Substitutions in a nanobody against S-adenosylmethionine decarboxylase proenzyme

Target, S-adenosylmethionine decarboxylase proenzyme from Bacillota: MRALGRHVLAEVYGCSFEILNDIKKVEEIMVKAALEAGAEIREVCFHKFSPQGVSGVVVISESHLAIHTWPELGYAAVDVFTCGERVNPWDACRYLTEKFKAADVHATEIERGVIEPPQAAAVNL

Starting nanobody, numbered sequentially along the chain: QVQLQESGGGLVQAGGSLRLSCAASGTSIKFADMGWYRQAPGKQREWVAGITYTEDTEYADFVKGRFTISRDNAKNTVFLQMNSLKPEDTAVYYCNRLPLRYSGRRDPWGKGTQVTVSS

Structure prediction before any mutation:
């Protein structure tokens, strides 16, 4: 049995307020993390909150990366979801944690789309 | 697969201008950092200018103030406007993506476009 995707959930601690509160820098780091992992980027969408914080998504051919920052806590929640074998989500995680200058990272991988194959005949829902 | 095609070179008098184009196919440059490079006979290829996907630009000192890099993502194309050309600008000009920090990934080099500046 084979999962459709790999989903890395990363807790990123001890980051600089300045970096986590800078929408341009956060987008650049996330985009380059996807590229370093071998992903093909389709779209990006990033939003700056008042008084602080950034949320965003990088849509890739193999799924997505997402982030939400709490600059006041030096913390970011990061999702790296990939499908297929070409993109390694841990390569993206390594890049972004280095560039955010994280003091510590706690990350877990979850399998997504664990689906049993249909029986010998096609199945209509 | 991925191909980069440079064009717009030619013979020009010193003080003249040329505009180079680099059309990409087989890949999108929309989120890539792109650069121009040049290689004179007997020398190594050297970086000339770069443009990030967010359109921030950087230039080698020897071209600063004379060259302008730009991009048109809808045409999947990067440009180099070259003004106040000097004989020492004579070289084959190439474009490529800037290398990634860890992987060093690049596209295959194109054939380049010859720029010849006469005095």
């Amino acid at each position: 049995m084979r999962a459709l995707g790999r989903h890395v959930l990363a807790e990123v601690y001890g980051c600089s307020f300045e970096i986590l509160n800078d929408i341009k820098k956060v987008e650049e780091i996330m985009v380059k993390a996807a590229l370093e992992a071998g992903a093909e980027i389709r779209e990006v969408c990033f939003h700056k909150f008042s008084p602080q914080g950034v949320s965003g998504v990088v849509v890739i051919s193999e799924s997505h990366l997402a982030i939400h920052t709490w600059p006041e806590l030096g913390y970011a929640a990061v999702d790296v979801f990939t499908c297929g074998e070409r993109v390694n989500p841990w390569d993206a995680c390594r890049y972004l944690t280095e560039k955010f200058k994280a003091a510590d990272v706690h990350a877990t991988e979850i399998e997504r789309g664990v689906i049993e194959p249909p029986q010998a005949a096609a199945v209509n829902l | 697969q991925v191909q980069l095609q440079e064009s717009g070179g030619g013979l020009v008098q010193a003080g003249g201008s040329l505009r180079l184009s680099c059309a990409a196919s087989g890949t999108s440059i929309k989120f890539a950092d792109m650069g121009w490079y040049r290689q004179a006979p007997g020398k190594q290829r050297e970086w000339v200018a770069g443009i990030t996907y967010t359109e921030d630009t950087e230039y080698a000192d020897f071209v600063k103030g004379r060259f302008t890099i730009s991009r048109d993502n809808a045409k999947n194309t990067v440009f180099l406007q070259m003004n106040s050309l000097k004989p020492e600008d004579t070289a084959v000009y190439y474009c490529n993506r800037l290398p990634l920090r860890y992987s060093g990934r690049r596209d295959p080099w194109g054939k380049g476009t010859q720029v010849t500046v006469s005095s």

All structures and binding effects described here were computed, not measured in a laboratory.

1. The predicted affinity conferred by R101L and Y102F, both in CDR3, exceeded that of the starting nanobody. Arg101 had formed a salt bridge with target Glu98 but sat near the like-charged Lys99. Leucine shed both interactions and still rested against target Tyr95. Phe102 lost the tyrosine's hydrogen bond to target Glu98 and packed against it instead. Relieving repulsion may have helped, although the substitutions were not separated. This mutant became the incumbent, the best design so far.

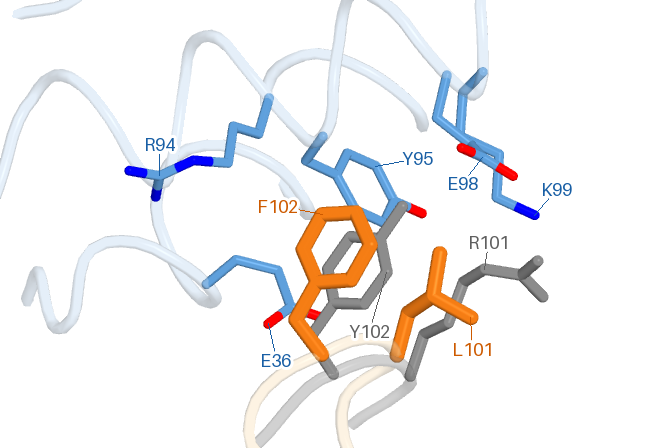
R101L and Y102F beside target Glu36, Tyr95, Glu98 and Lys99, with old side chains gray, new ones orange and target residues blue. The close-ups each come from a single predicted structure, whose polar contacts are dashed; the text counts only contacts that most of the models share.

2. The L101E mutant was predicted to gain a great deal of affinity. Glutamate kept the backbone hydrogen bond to target Glu36 and exchanged leucine's contact with Tyr95 for a salt bridge to Lys99. Binder Ser103 also gained a hydrogen bond to target Glu36, and binder Asp33 no longer lay close to target Glu28. Complementing the lysine's charge probably drove the gain, and this mutant became the incumbent.

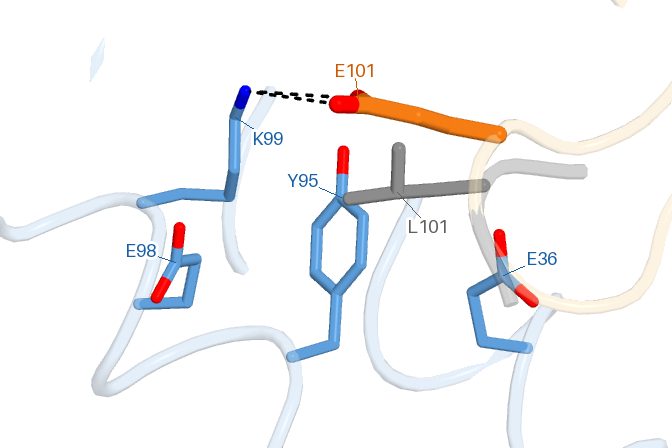
L101E with target Glu36, Tyr95, Glu98 and Lys99.

3. For the mutant with L100V, F102L and R105Y in CDR3, expected binding was far weaker than the incumbent's. The shorter Val100 no longer reached target Leu35, Leu102 lost contact with target Glu98, and Tyr105 gave up arginine's hydrogen bond to the Leu35 backbone. Binder Ser103 lost its hydrogen bond to target Glu36. Together these losses apparently outweighed a new hydrogen bond from binder Glu101 to target Tyr95.

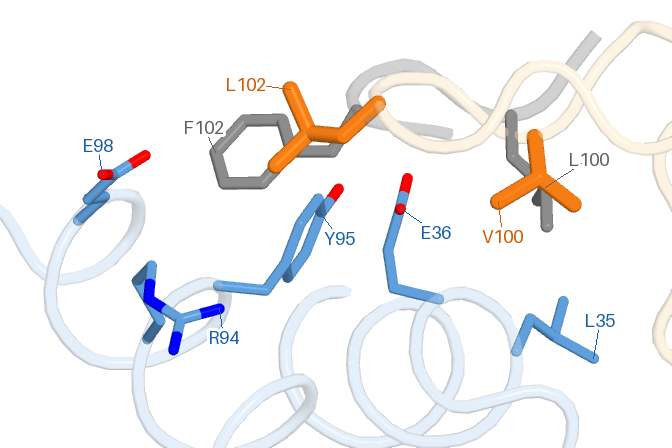
L100V and F102L with target Leu35, Glu36, Tyr95 and Glu98.

4. With F31Y in CDR1, Y53R in CDR2 and R106Q in CDR3, predicted binding went up. Tyr31 lay along target strand residues Arg42 to Val44 and the adjacent Ile41, gaining Arg42 and leaving Val31. Arg53 replaced a hydrogen bond to target Glu27 with salt bridges to Glu27 and Glu28, a plausible match for this acidic patch. Position 106 made no lasting contact either way. Binder Thr27 and Ser28 gained hydrogen bonds to target Glu40, though binder Asp33 again approached Glu28. No substitution could be credited alone, and all three passed into the new incumbent.

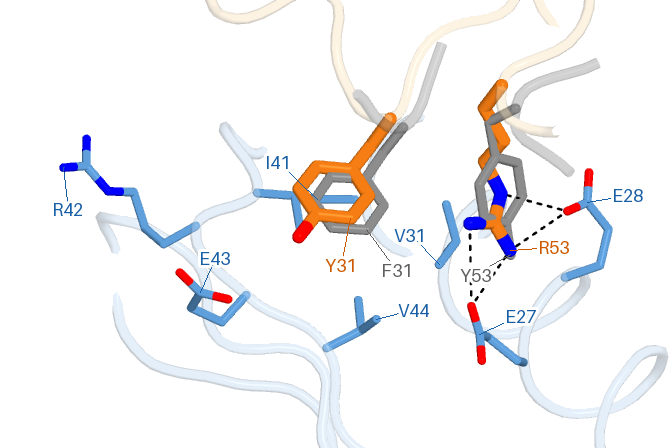
F31Y and Y53R with target Glu27, Glu28, Val31 and Ile41 to Val44.

5. The prediction for S28R, R53T and E101R was that binding was sharply down. The model could not place this mutant reliably, so its contacts were unknown. Threonine could not supply Arg53's salt bridges, and Arg101 restored a positive charge where glutamate had paired with target Lys99. Either might have been costly, as might replacing Ser28, whose backbone had bonded to target Glu40.

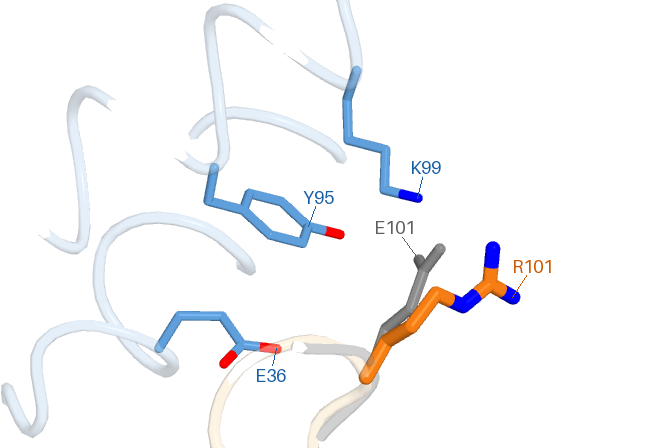
E101R with target Glu36, Tyr95 and Lys99.

6. According to the model, S28A and Y31I likely diminished binding greatly. No dependable binding geometry emerged. Alanine could in principle have kept Ser28's backbone hydrogen bond, so suspicion fell more on isoleucine, a branched side chain without the flat ring that had covered target Ile41 to Val44. The pair did not isolate that effect.

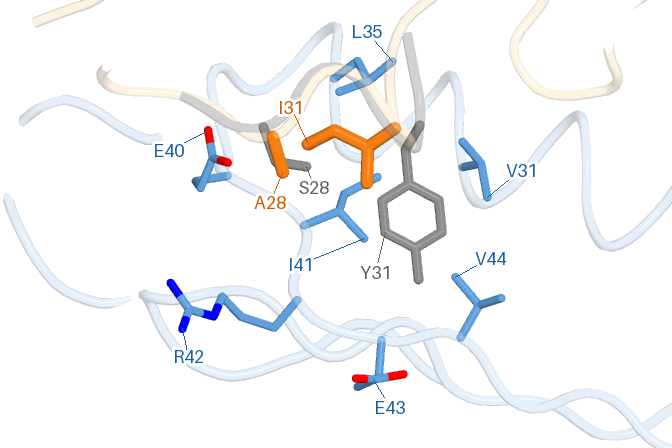
Y31I and S28A laid onto the incumbent's pose, near target Glu40 to Val44.

7. The modelled affinity conferred by R53W, F102W and S103H trailed the incumbent's by a wide margin. Trp53 touched target Glu27 and Val31 but could form no salt bridges, and binder Ser28 lost its bond to target Glu40. Trp102 retained phenylalanine's contacts, while His103 still hydrogen-bonded to target Glu36. Lost charge pairing was the most visible explanation, although the added bulk in CDR3 may also have mattered.

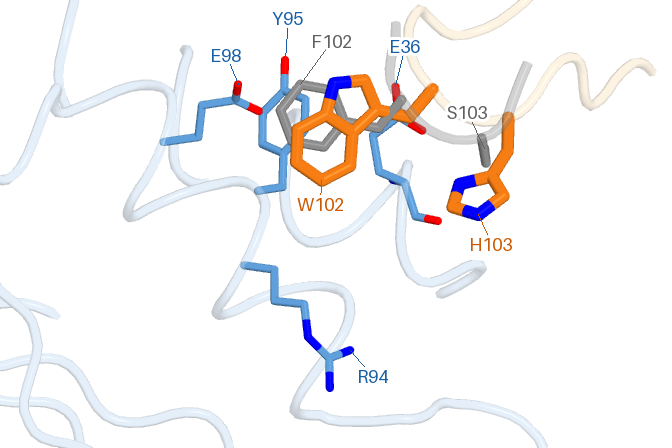
F102W and S103H with target Glu36, Arg94, Tyr95 and Glu98.

8. The mutant carrying Y31F and D33S in CDR1 was predicted to lose affinity. Phe31 touched the same target residues as tyrosine. Ser33 escaped aspartate's repulsion with target Glu28, but surrendered the salt bridge to Lys32 and made no stable contact in return. That bridge may have been worth more than the repulsion cost, though a role for the tyrosine hydroxyl remained possible.

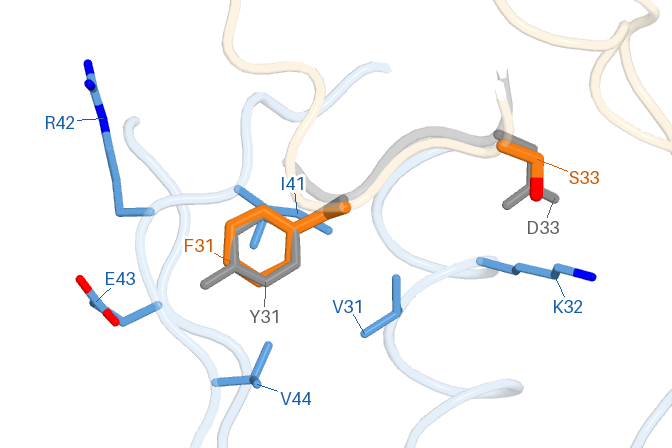
Y31F and D33S with target Lys32 and Ile41 to Val44.

9. For the F102Y mutant, expected binding was on par with the incumbent's. Tyrosine regained a hydrogen bond to target Glu98 and touched Lys99 instead of Arg94, while keeping its contacts with Glu36 and Tyr95. The shared ring seemed to do the useful work, with the hydroxyl adding no net benefit. Phe102 was retained.

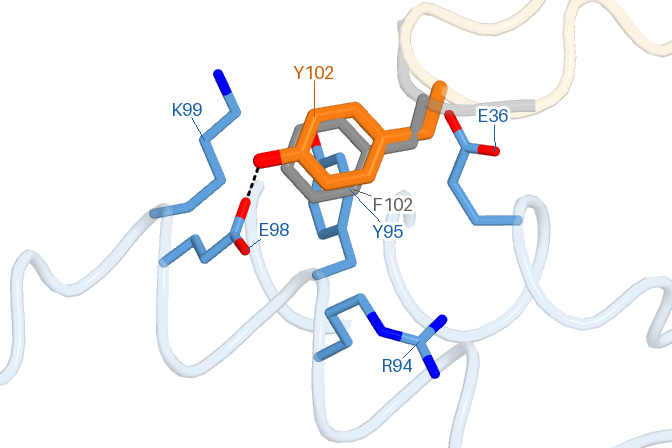
F102Y with target Glu36, Arg94, Tyr95, Glu98 and Lys99.

10. With Y31E, computed binding went down steeply. The complex became too uncertain to assign contacts. Glutamate removed the ring that had lain against target Ile41 and Val44 and brought a negative charge to a stretch containing Glu43. This lone substitution showed that position 31 was sensitive, probably through lost packing, charge repulsion or both.

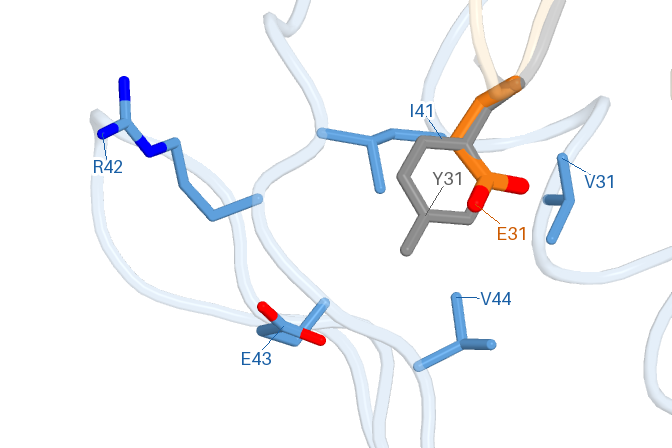
Y31E laid onto the incumbent's pose, near target Val31 and Ile41 to Val44.

11. For L100W, F102L and R105E, the model's call was that binding was far down. The nanobody settled in a different orientation. Trp100 left target Leu35 and Glu36 for Glu28, Val31 and Lys32, while Leu102 moved from the Tyr95 region to Lys25, Glu28 and Ile29. Glu105 paired with target Lys32, replacing arginine's hydrogen bonds to the Leu35 and Glu36 backbone. The new contacts apparently did not compensate for the original CDR3 fit.

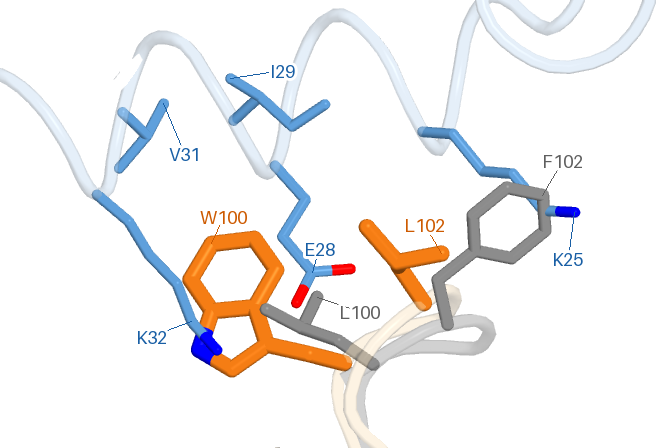
L100W and F102L, with the old binder laid onto the new pose, near target Lys25, Glu28, Ile29, Val31 and Lys32.

12. From what the model indicated, Y31I and E101R likely weakened binding severely. It found no convincing placement for the nanobody. The pair removed both the aromatic ring on the target strand and the negative partner of target Lys99. Each substitution had appeared in an earlier weakened mutant, but neither had been tested alone.

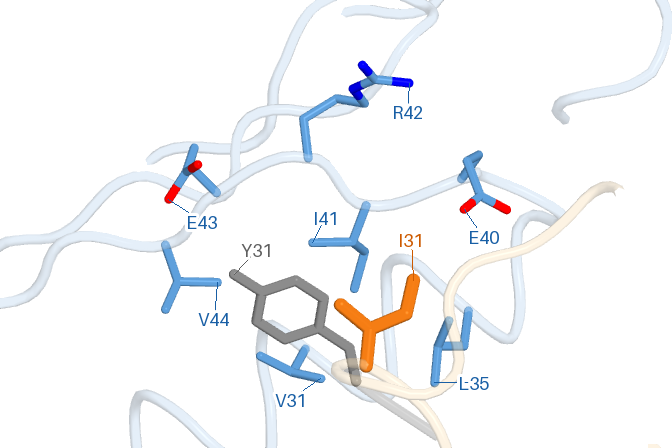
Y31I laid onto the incumbent's pose, near target Val31, Leu35 and Glu40 to Val44.

13. The predicted affinity conferred by S103N fell far short of the incumbent's. Serine had hydrogen-bonded to target Glu36 through both backbone and side chain, whereas the mutant's position on the target was unresolved. Asparagine can also donate hydrogen bonds, so polarity alone did not account for the result. Serine's small size or exact geometry may have mattered, consistent with the loss in the mutant containing His103.

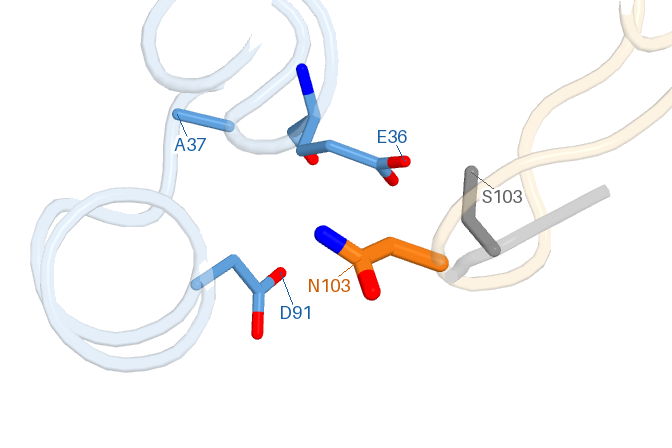
S103N laid onto the incumbent's pose, near target Glu36, Ala37 and Asp91.

14. The mutant with Y31L and F102R was expected to lose much of its affinity. It yielded no trustworthy arrangement from which to read contacts. Both aromatic rings were gone: leucine offered less flat surface to the target strand, and arginine put a positive charge where phenylalanine had packed against target Arg94 and Tyr95. Either could have been responsible.

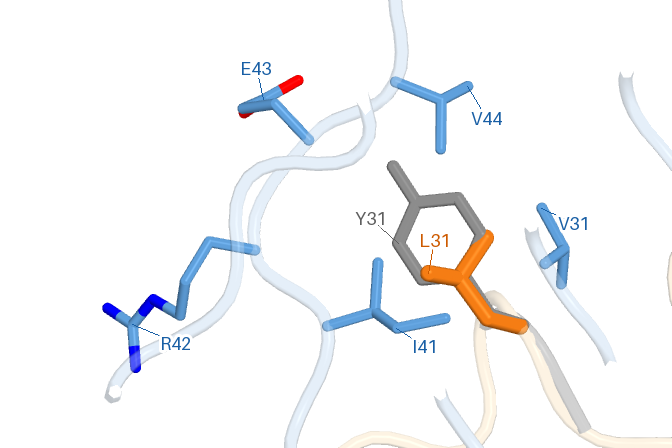
Y31L laid onto the incumbent's pose, near target Val31 and Ile41 to Val44.

15. For the E101V mutant, modelled binding was much weaker than the incumbent's. Valine preserved the backbone hydrogen bond to target Glu36 but lost the salt bridge to Lys99. Together with the earlier gain from L101E, this single substitution strongly suggested that the negative charge was what made glutamate valuable here.

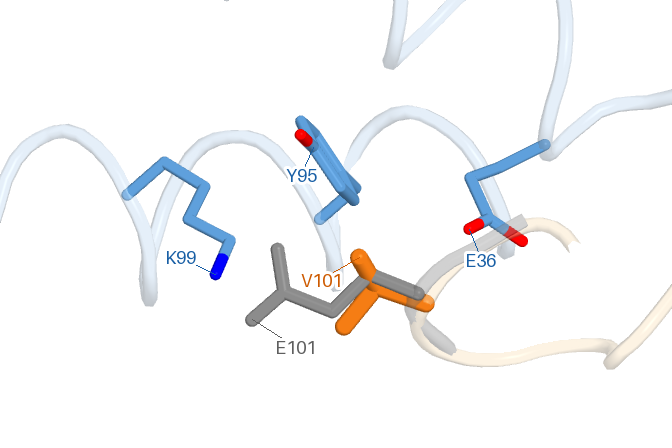
E101V with target Glu36, Tyr95 and Lys99.

16. With D33L and E101N, predicted binding dropped heavily. The model gave no reliable complex. Neither neutral replacement could form the salt bridges that Asp33 and Glu101 had made with target Lys32 and Lys99, respectively. The loss fitted the earlier results at both positions, though their shares could not be separated.

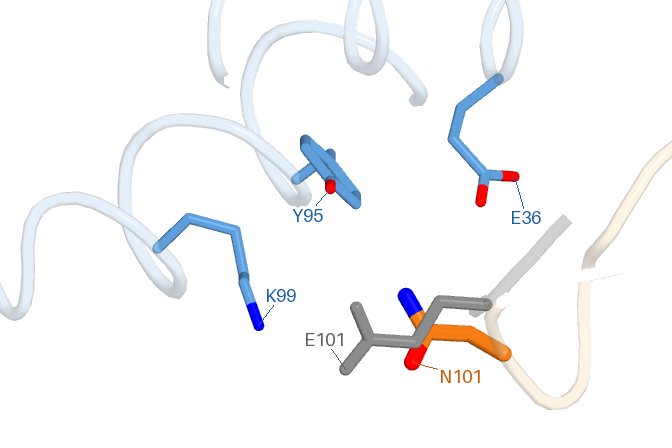
E101N laid onto the incumbent's pose, near target Glu36, Tyr95 and Lys99.

The best design overall was mutant 4, which carried F31Y, Y53R, R101E, Y102F and R106Q relative to the start. Its interface was modelled with confidence, and its predicted binding far exceeded the starting nanobody's.

Final nanobody: QVQLQESGGGLVQAGGSLRLSCAASGTSIKYADMGWYRQAPGKQREWVAGITRTEDTEYADFVKGRFTISRDNAKNTVFLQMNSLKPEDTAVYYCNRLPLEFSGRQDPWGKGTQVTVSS

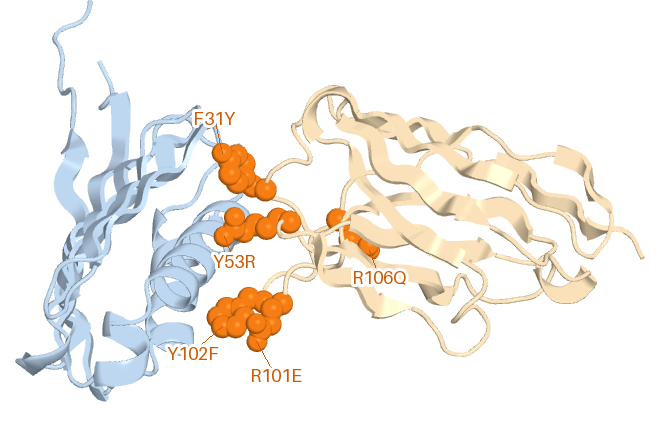
The whole final complex, with the target pale blue, the binder pale orange and side chains that differ from the start shown as orange spheres.

The predictions favored a binder that combined matched charges with aromatic packing. The clearest preferences were glutamate at binder position 101, facing target Lys99, and serine at 103, bonding to target Glu36. They also favored tyrosine or perhaps phenylalanine at 31, along target Ile41 to Val44, and either ring at 102, against target Tyr95 and Glu98. Evidence from combined substitutions supported Arg53 opposite target Glu27 and Glu28, Asp33 opposite Lys32, and Leu100 and Arg105 beside Leu35 and Glu36.

The changes to avoid, by these predictions, were neutralizing or reversing the charge at binder position 101, enlarging Ser103 and placing an acid at 31. Mutants with non-aromatic residues at 31 or 102, or without the salt bridges at 33 or 53, also consistently fared worse, though usually alongside other substitutions.